Sequence replacements in an antibody Fv modelled against a DUF3253 protein

The starting design is an antibody Fv, made of a heavy chain (HC) and a light chain (LC), modelled against a DUF3253 domain-containing protein from Hyphomicrobiales.

Target: MSENENDIEEVSDAPDPDLHQKIMQLARERGASKSLCPSEVARAIGGKDEKVWRQHMKPIRAQAVAMALAGEIEIRRKGKPVDPQDFKGVYRITLPSSNS

Starting design: VH: QVQLVQSGAEVKKPGSSVKVSCKASGGDFDRYVLGWVRQAPGQGLEWVGSVFPYNGVTNYARKFQGRVTITADKSSNIAYMELTSLRFEDTAVYYCARIRFYLKLSDDTTVDLFIDVWGQGTTVTVSS VL: QSALTQPPSASGSPGQSVTISCTGTYNDGEKIYGVSWYQQHAGKVPKLMIFENNKRPSGVPDRFSGSKSGNTASLTVSGLQAEDEADYYCSSYAYKLREYVFGGGTKLTVL

Here is the predicted structure of the unmutated complex.
Amino acid sequence: MSENENDIEEVSDAPDPDLHQKIMQLARERGASKSLCPSEVARAIGGKDEKVWRQHMKPIRAQAVAMALAGEIEIRRKGKPVDPQDFKGVYRITLPSSNS
Amino acid sequence: QVQLVQSGAEVKKPGSSVKVSCKASGGDFDRYVLGWVRQAPGQGLEWVGSVFPYNGVTNYARKFQGRVTITADKSSNIAYMELTSLRFEDTAVYYCARIRFYLKLSDDTTVDLFIDVWGQGTTVTVSS
Amino acid sequence: QSALTQPPSASGSPGQSVTISCTGTYNDGEKIYGVSWYQQHAGKVPKLMIFENNKRPSGVPDRFSGSKSGNTASLTVSGLQAEDEADYYCSSYAYKLREYVFGGGTKLTVL
């Protein structure tokens, strides 16, 4: 696979506000007891054509990580919370399970 | 280029409160996270907390939980830090800071935080 | 508790290289990520020297370099000059705490 954006390194104020809003909208629609697959976010943006929506998967992951670092969501793998800065593979997005 | 300009020095009595302001100029205020860092005389840097003006979400260091309130006014581009129930140990220079995000878009996306712009500092002295 | 440990002082003569360490000491095996370094001259505001372990913002001389291996980050100042005399702080974000954490600082003296 070519490193199409392995060289996309950037310094930004905050990740994309439109992605932020979409993720929060969909996570709230799922409710506190259920999880959101990032491909659902991608389809909401890019439609049903996989070639179109798949291109959003990397930006969505970056946005989800930023939101999890801020405590707005949790990233889960196999039903368990993971460190947003140190995970690989498939993941799901939830609202935070408890307020402290 | 972003500049952060803070309110002037404050002298306060123990038990009172202080509210420090930080006006941002340049850039898009509601698109970056603003943090607060303090430094007691002769001591190191200490994180206080942050606000994201876009949605008002805050994060407070546990040491200050219950005593600090950080807010942002998008219409004026001013962030505020209020610290209550002041103690002598709260004597410090309080800096506002712009938090930036380092992004590397790859299969294992990296998102990390750093401070690139510091305000000039506001000295808060707590004395009887 | 997450902590970043720095030596309290470091020194070198003009022209030498000095390395300042920053070691994460996390109670639950938490790793350090994206280490930044800040220079603070006496009475001045801190200045970003390195971010994301080894990246220099514009305007920072290339004699300042950073690296990270495991939970230890390093700032190296080569070709040491008198104006490098300052306090140096490392920092990293600790996700489990939702806190930005600073090391205790290292006073660099140029002899």

Numbering is sequential along each chain, and residues without an HC or LC label belong to the target. The structures and the effect of every replacement come from computational prediction, with nothing measured.

The long HC CDR3 pairs backbone to backbone with the target's acidic strand at I8, E10 and S12, then reaches across the helix running from K58 to L69. HC CDR1 and CDR2 meet A14, P17, H20 and E72. The LC touches L69 and the stretch from D83 to D86, and also reaches E9 and V11. This design is the initial running best, and each step modifies the running best and is compared with it.

Step 1. HC V111A shortens a CDR3 valine that rests against A62, V65, A66 and L69 on the helix. The replacement is expected to help greatly and becomes the running best. The alanine gives up those contacts and forms a backbone hydrogen bond with Q85, while HC F101 reaches L69 and HC L105 reaches A62. The smaller side chain probably lets the loop settle differently against the target.

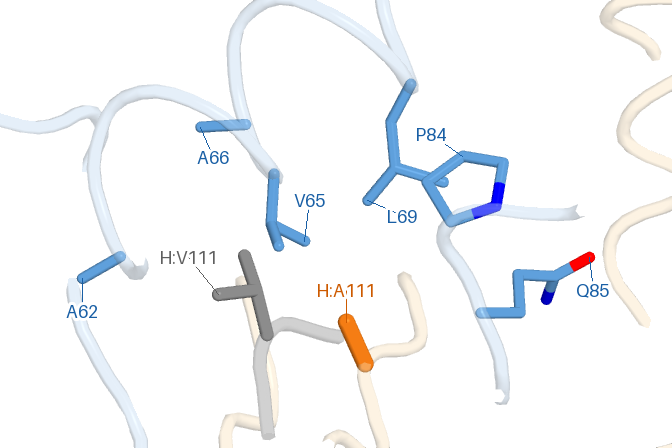
HC V111A beside A62, V65, A66, L69 and Q85, with the old side chain gray, the new one orange and target residues blue. These views use one predicted model apiece and draw its polar contacts as dashes; only those that persist from model to model count as bonds in the text.

Step 2. HC R31S and HC Y102W are made together. The CDR1 arginine hydrogen bonds to the backbone of A14 and P15 and touches P17; the CDR3 tyrosine lies against E9 and hydrogen bonds to it. The pair is predicted to be damaging and is dropped. Serine retains only the backbone pairing with A14, and tryptophan touches E9 without a hydrogen bond. Either loss could be responsible.

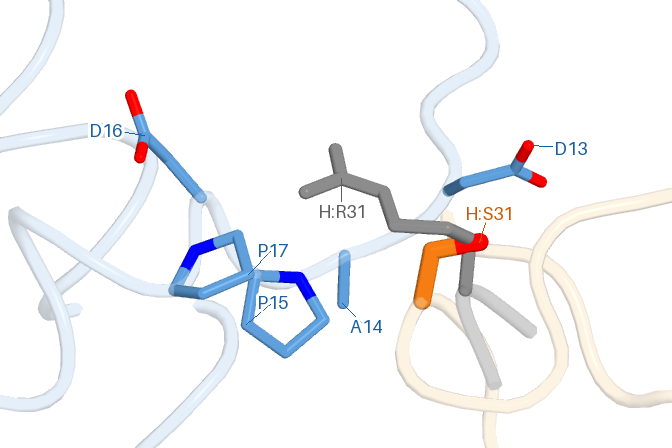
HC R31S near A14, P15 and P17.

Step 3. HC Y102L replaces the tyrosine bonded to E9, and LC Y33D replaces a CDR1 tyrosine lying against D83, Q85 and D86. Together they are expected to hurt severely. The variant has no reliable placement on the target, so its contacts cannot be read. Leucine lacks the hydroxyl, and aspartate brings negative charge toward two target aspartates, but the two effects cannot be separated.

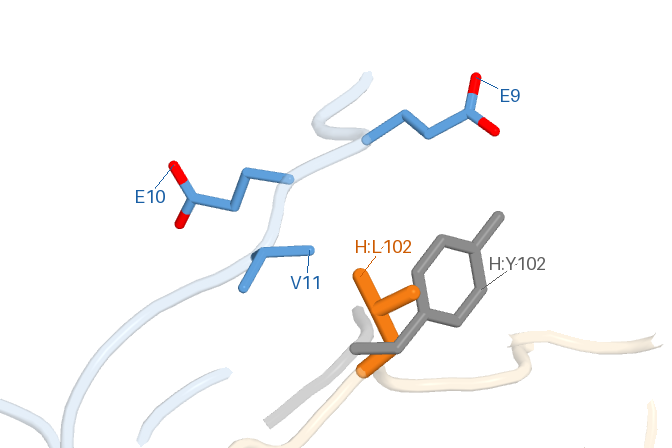
HC Y102L laid onto the earlier design's pose, near E9, E10 and V11.

Step 4. HC Y102G, on its own, removes the side chain that covers and hydrogen bonds to E9. The prediction is that this is highly damaging, and the binding arrangement becomes uncertain. The tyrosine appears to matter in its own right, although glycine may also loosen the segment that pairs with the target strand.

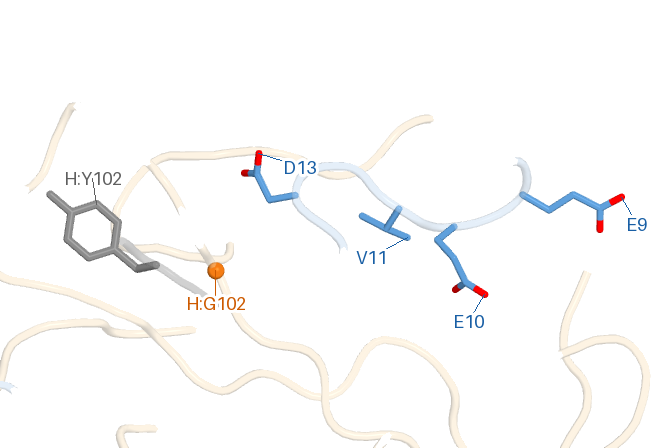
HC Y102G near E9, E10, V11 and D13.

Step 5. HC R100H changes a CDR3 arginine that touches V11, hydrogen bonds to the S12 backbone and forms a salt bridge with D13. It is expected to hurt badly, and no dependable complex emerges. Histidine is shorter and mostly uncharged at neutral pH, so it probably cannot supply either the reach or the charge that D13 calls for.

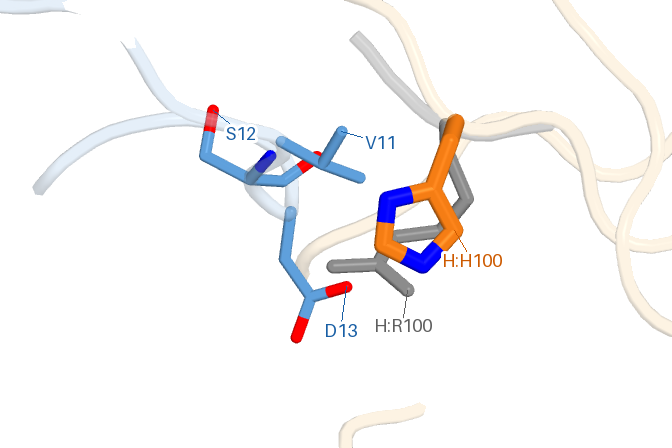
HC R100H laid onto the earlier design's pose, near V11, S12 and D13.

Step 6. HC L103M is combined with LC Y93I. The leucine pairs through its backbone with E10. The tyrosine, in LC CDR3, sits against L69, hydrogen bonds to that residue's backbone and uses its own backbone to bond with Q85. This combination is predicted to be very damaging, leaving the Fv without a convincing position. Isoleucine cannot make the tyrosine's side-chain hydrogen bond, which is a plausible cause, though the methionine may contribute.

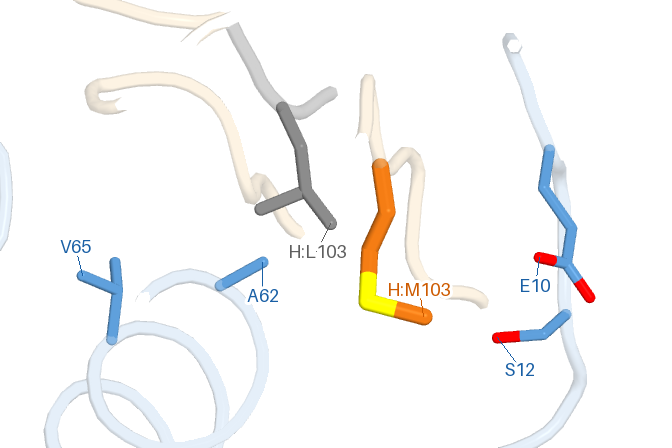
HC L103M near E10, S12, A62 and V65.

Step 7. HC T110N alters a CDR3 threonine that only grazes Q85. The replacement is expected to hurt and is set aside. Asparagine is similarly marginal, brushing Q85 and D86, while small gains and losses appear elsewhere, mostly around HC CDR1 and CDR2. The contacts offer no clear explanation.

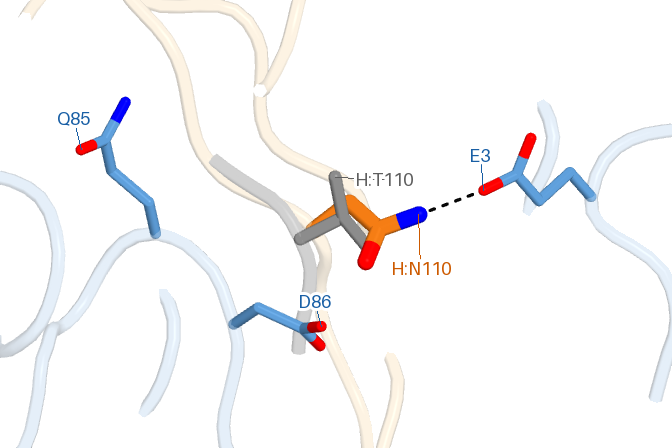
HC T110N near Q85 and D86.

Step 8. HC T109H replaces a threonine that, in the running best, hydrogen bonds to R61, touches V65 and F87, and pairs with the F87 backbone. Histidine is predicted to be damaging here. It fits against R61, V65 and F87 and bonds to the P84 backbone, but both original hydrogen bonds disappear, as does the one from HC D112 to Q85. The ring may be too bulky to preserve the loop's fit.

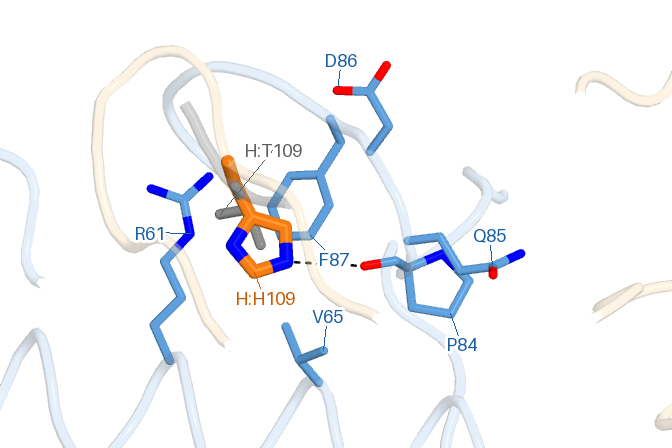
HC T109H among R61, V65, P84 and F87.

Step 9. LC Y33K puts a lysine in place of the tyrosine lying against D83, Q85 and D86. This is predicted to be advantageous and joins HC V111A in the running best. The lysine forms a salt bridge with D83 and still touches Q85, and LC Y95 gains a backbone hydrogen bond to Q85. Positive charge probably suits this acidic patch, consistent with the poor showing of the pair containing aspartate in step 3.

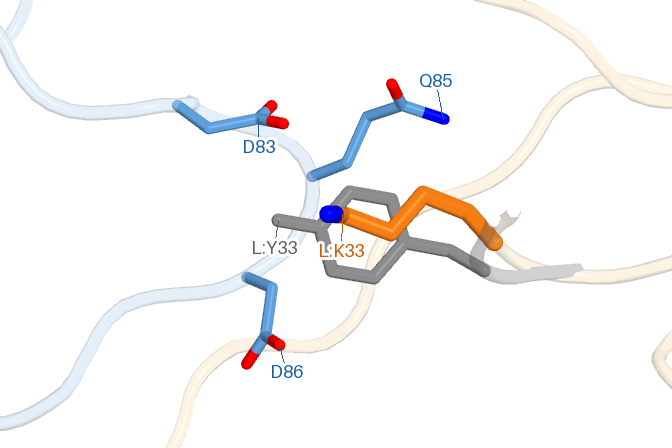
LC Y33K near D83, Q85 and D86.

Step 10. HC K104G strips the side chain from a CDR3 lysine that lies against E9. It is expected to hurt a great deal, with no trustworthy docking left to inspect. Although the lysine makes no salt bridge, its charge may complement the acidic strand. Glycine could also make the paired segment too flexible.

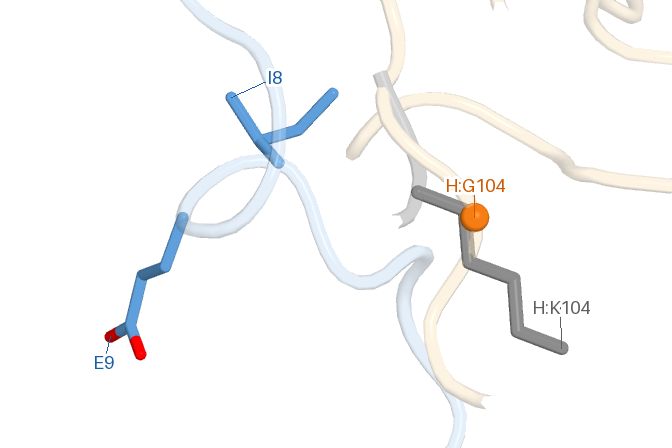
HC K104G near I8 and E9.

Step 11. HC R31L changes the arginine that now touches D13 and pairs with the A14 backbone. The predicted damage is large. Leucine touches only P17, and HC F52, HC Y54 and HC D112 each lose a contact. A hydrophobic side chain seems poorly suited to the neighbourhood of D13, and unlike the serine in step 2, leucine also loses the A14 pairing.

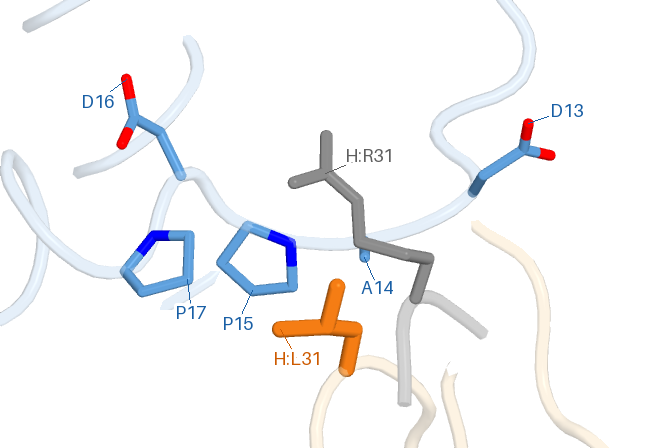
HC R31L near D13, A14, P15 and P17.

Step 12. HC F114R exchanges a CDR3 phenylalanine resting on V11 for arginine. This is expected to hurt heavily, and the complex can no longer be modelled with confidence. V11 is a hydrophobic spot in an acidic strand, also covered by LC F51, and burying a charge against it is probably costly.

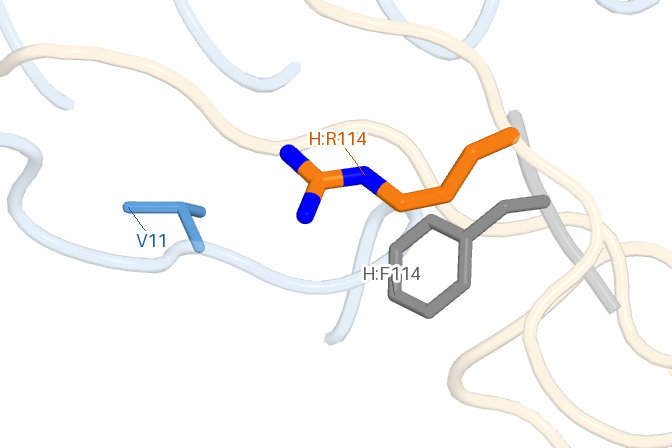
HC F114R beside V11.

Step 13. LC Y93G removes the ring that contacts L69 and the hydroxyl that bonds to its backbone, at a position that also links to Q85. The replacement is predicted to be severely damaging, and the Fv finds no well-defined seat. The tyrosine probably anchors the LC at the end of the helix. Its loss could also account for step 6, though isoleucine is not tested alone.

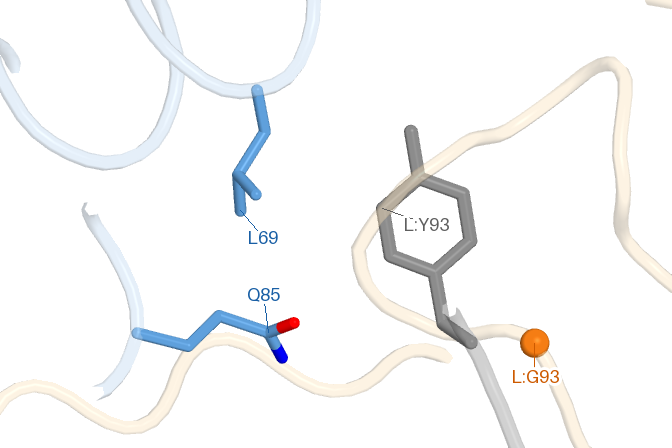
LC Y93G near L69 and Q85.

Step 14. HC N59S shortens a CDR2 asparagine that makes only faint contact with L69 and A70. It is predicted to be tolerated, with essentially no change, and the running best keeps asparagine. Serine has no persistent contact with the target, suggesting that this edge position contributes little.

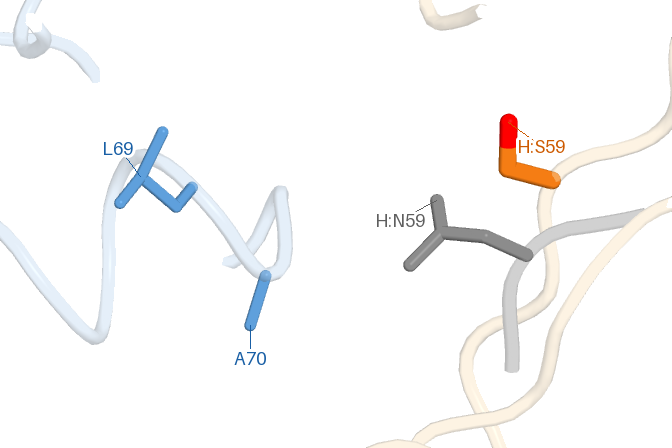
HC N59S near L69 and A70.

Step 15. HC F52Y and HC N55Y place two tyrosines in CDR2, where the phenylalanine touches A70 and the asparagine hydrogen bonds to E72. The pair is expected to help, and both enter the running best. HC Y52 keeps the A70 contact, HC Y55 trades the hydrogen bond for packing against P15, H20, M67, A70 and E72, and HC Y54 regains P17. Filling that surface with a ring is a plausible explanation, but neither replacement is tested separately.

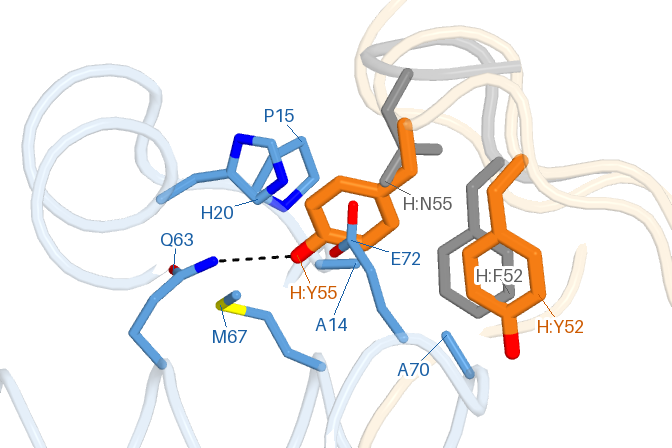
HC F52Y and HC N55Y near P15, H20, M67, A70 and E72.

Step 16. HC Y102V and HC L103I change neighbouring residues, the tyrosine bonded to E9 and the leucine that pairs with E10 and now touches A62. Their combined effect is predicted to be damaging. Valine loses E9 and merely skims E10 and V11. Isoleucine contacts A62, V65 and A66, but the backbone bonds from HC 103 to E10 and HC L105 to I8 are gone. The extra helix contact apparently does not offset the disrupted strand pairing.

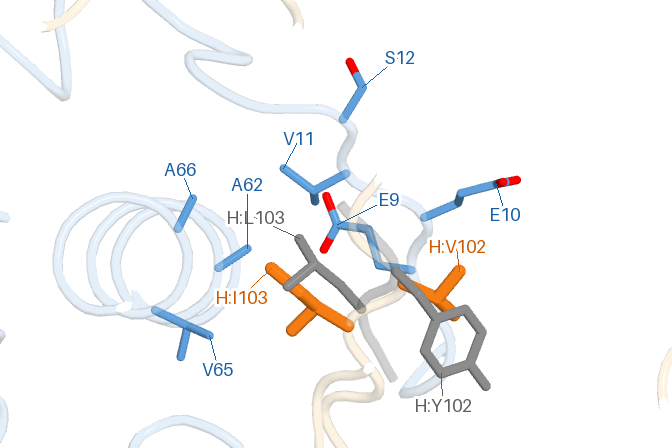
HC Y102V and HC L103I near E9, E10, V11, A62, V65 and A66.

Step 17. HC V57G removes a CDR2 side chain that touches E72, and HC D112Y replaces a CDR3 aspartate that hydrogen bonds to Q85. The two are expected to hurt substantially. Neither new residue holds a lasting target contact. The strand pairing also shifts, with HC F101 losing its bond to S12 and HC L103 gaining one to V11. That shift may explain the cost, but it cannot be assigned to one replacement.

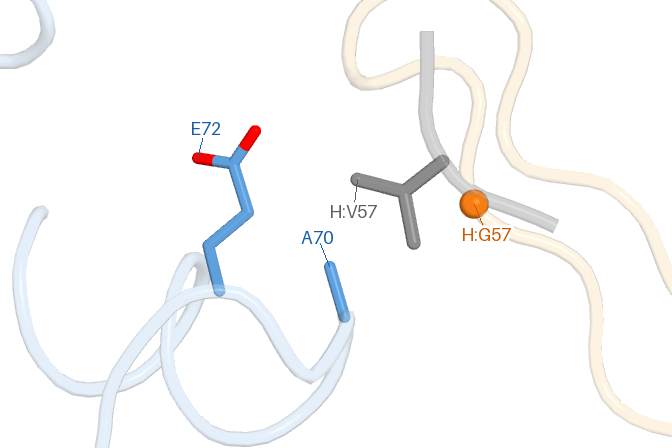
HC V57G near A70 and E72.

Step 18. HC L103I is made alone, at the leucine that pairs with E10 and touches A62. Isoleucine is predicted to be tolerated, making no real difference, and the running best is unchanged. Both contacts survive, as might be expected for a similar hydrophobic side chain. This points to HC Y102V, alone or in combination, as the source of the damage in step 16.

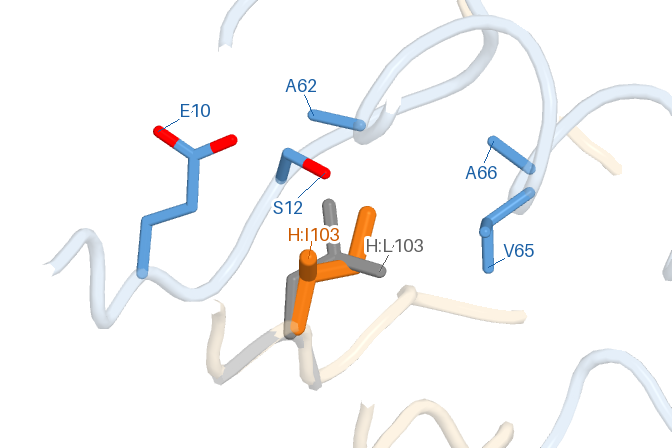
HC L103I near E10, S12, A62, V65 and A66.

The best design overall comes from step 15 and carries HC V111A, HC F52Y, HC N55Y and LC Y33K. It is predicted to be much better than the start, and its interface is modelled with confidence.

Final design: VH: QVQLVQSGAEVKKPGSSVKVSCKASGGDFDRYVLGWVRQAPGQGLEWVGSVYPYYGVTNYARKFQGRVTITADKSSNIAYMELTSLRFEDTAVYYCARIRFYLKLSDDTTADLFIDVWGQGTTVTVSS VL: QSALTQPPSASGSPGQSVTISCTGTYNDGEKIKGVSWYQQHAGKVPKLMIFENNKRPSGVPDRFSGSKSGNTASLTVSGLQAEDEADYYCSSYAYKLREYVFGGGTKLTVL

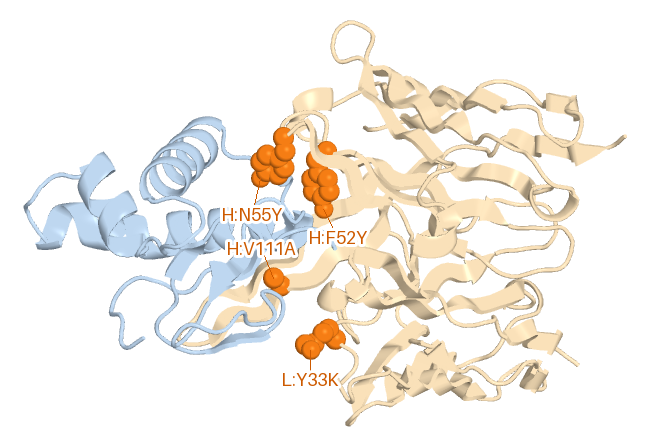
The final complex, with the target pale blue, the binder pale orange and side chains that differ from the start as orange spheres.

The predictions favor a binder that preserves HC CDR3's backbone pairing with I8, E10 and S12 and matches the side chains along that strand. That means tyrosine at HC 102 and lysine at HC 104 beside E9, arginine at HC 100 and HC 31 near D13, and phenylalanine at HC 114 over V11. Either leucine or isoleucine serves at HC 103.

Across the rest of the site, they favor small residues where CDR3 meets the helix and the Q85 to F87 stretch, with alanine at HC 111 and threonines at HC 109 and HC 110. They also favor tyrosine at LC 93 against L69, positive charge at LC 33 facing D83, and the tyrosine pair at HC 52 and HC 55 over the surface around P15, H20, M67 and A70. The changes to avoid, on these predictions, are glycine in the strand-pairing segment or at LC 93, charge against V11, leucine at HC 31 and bulk at HC 109.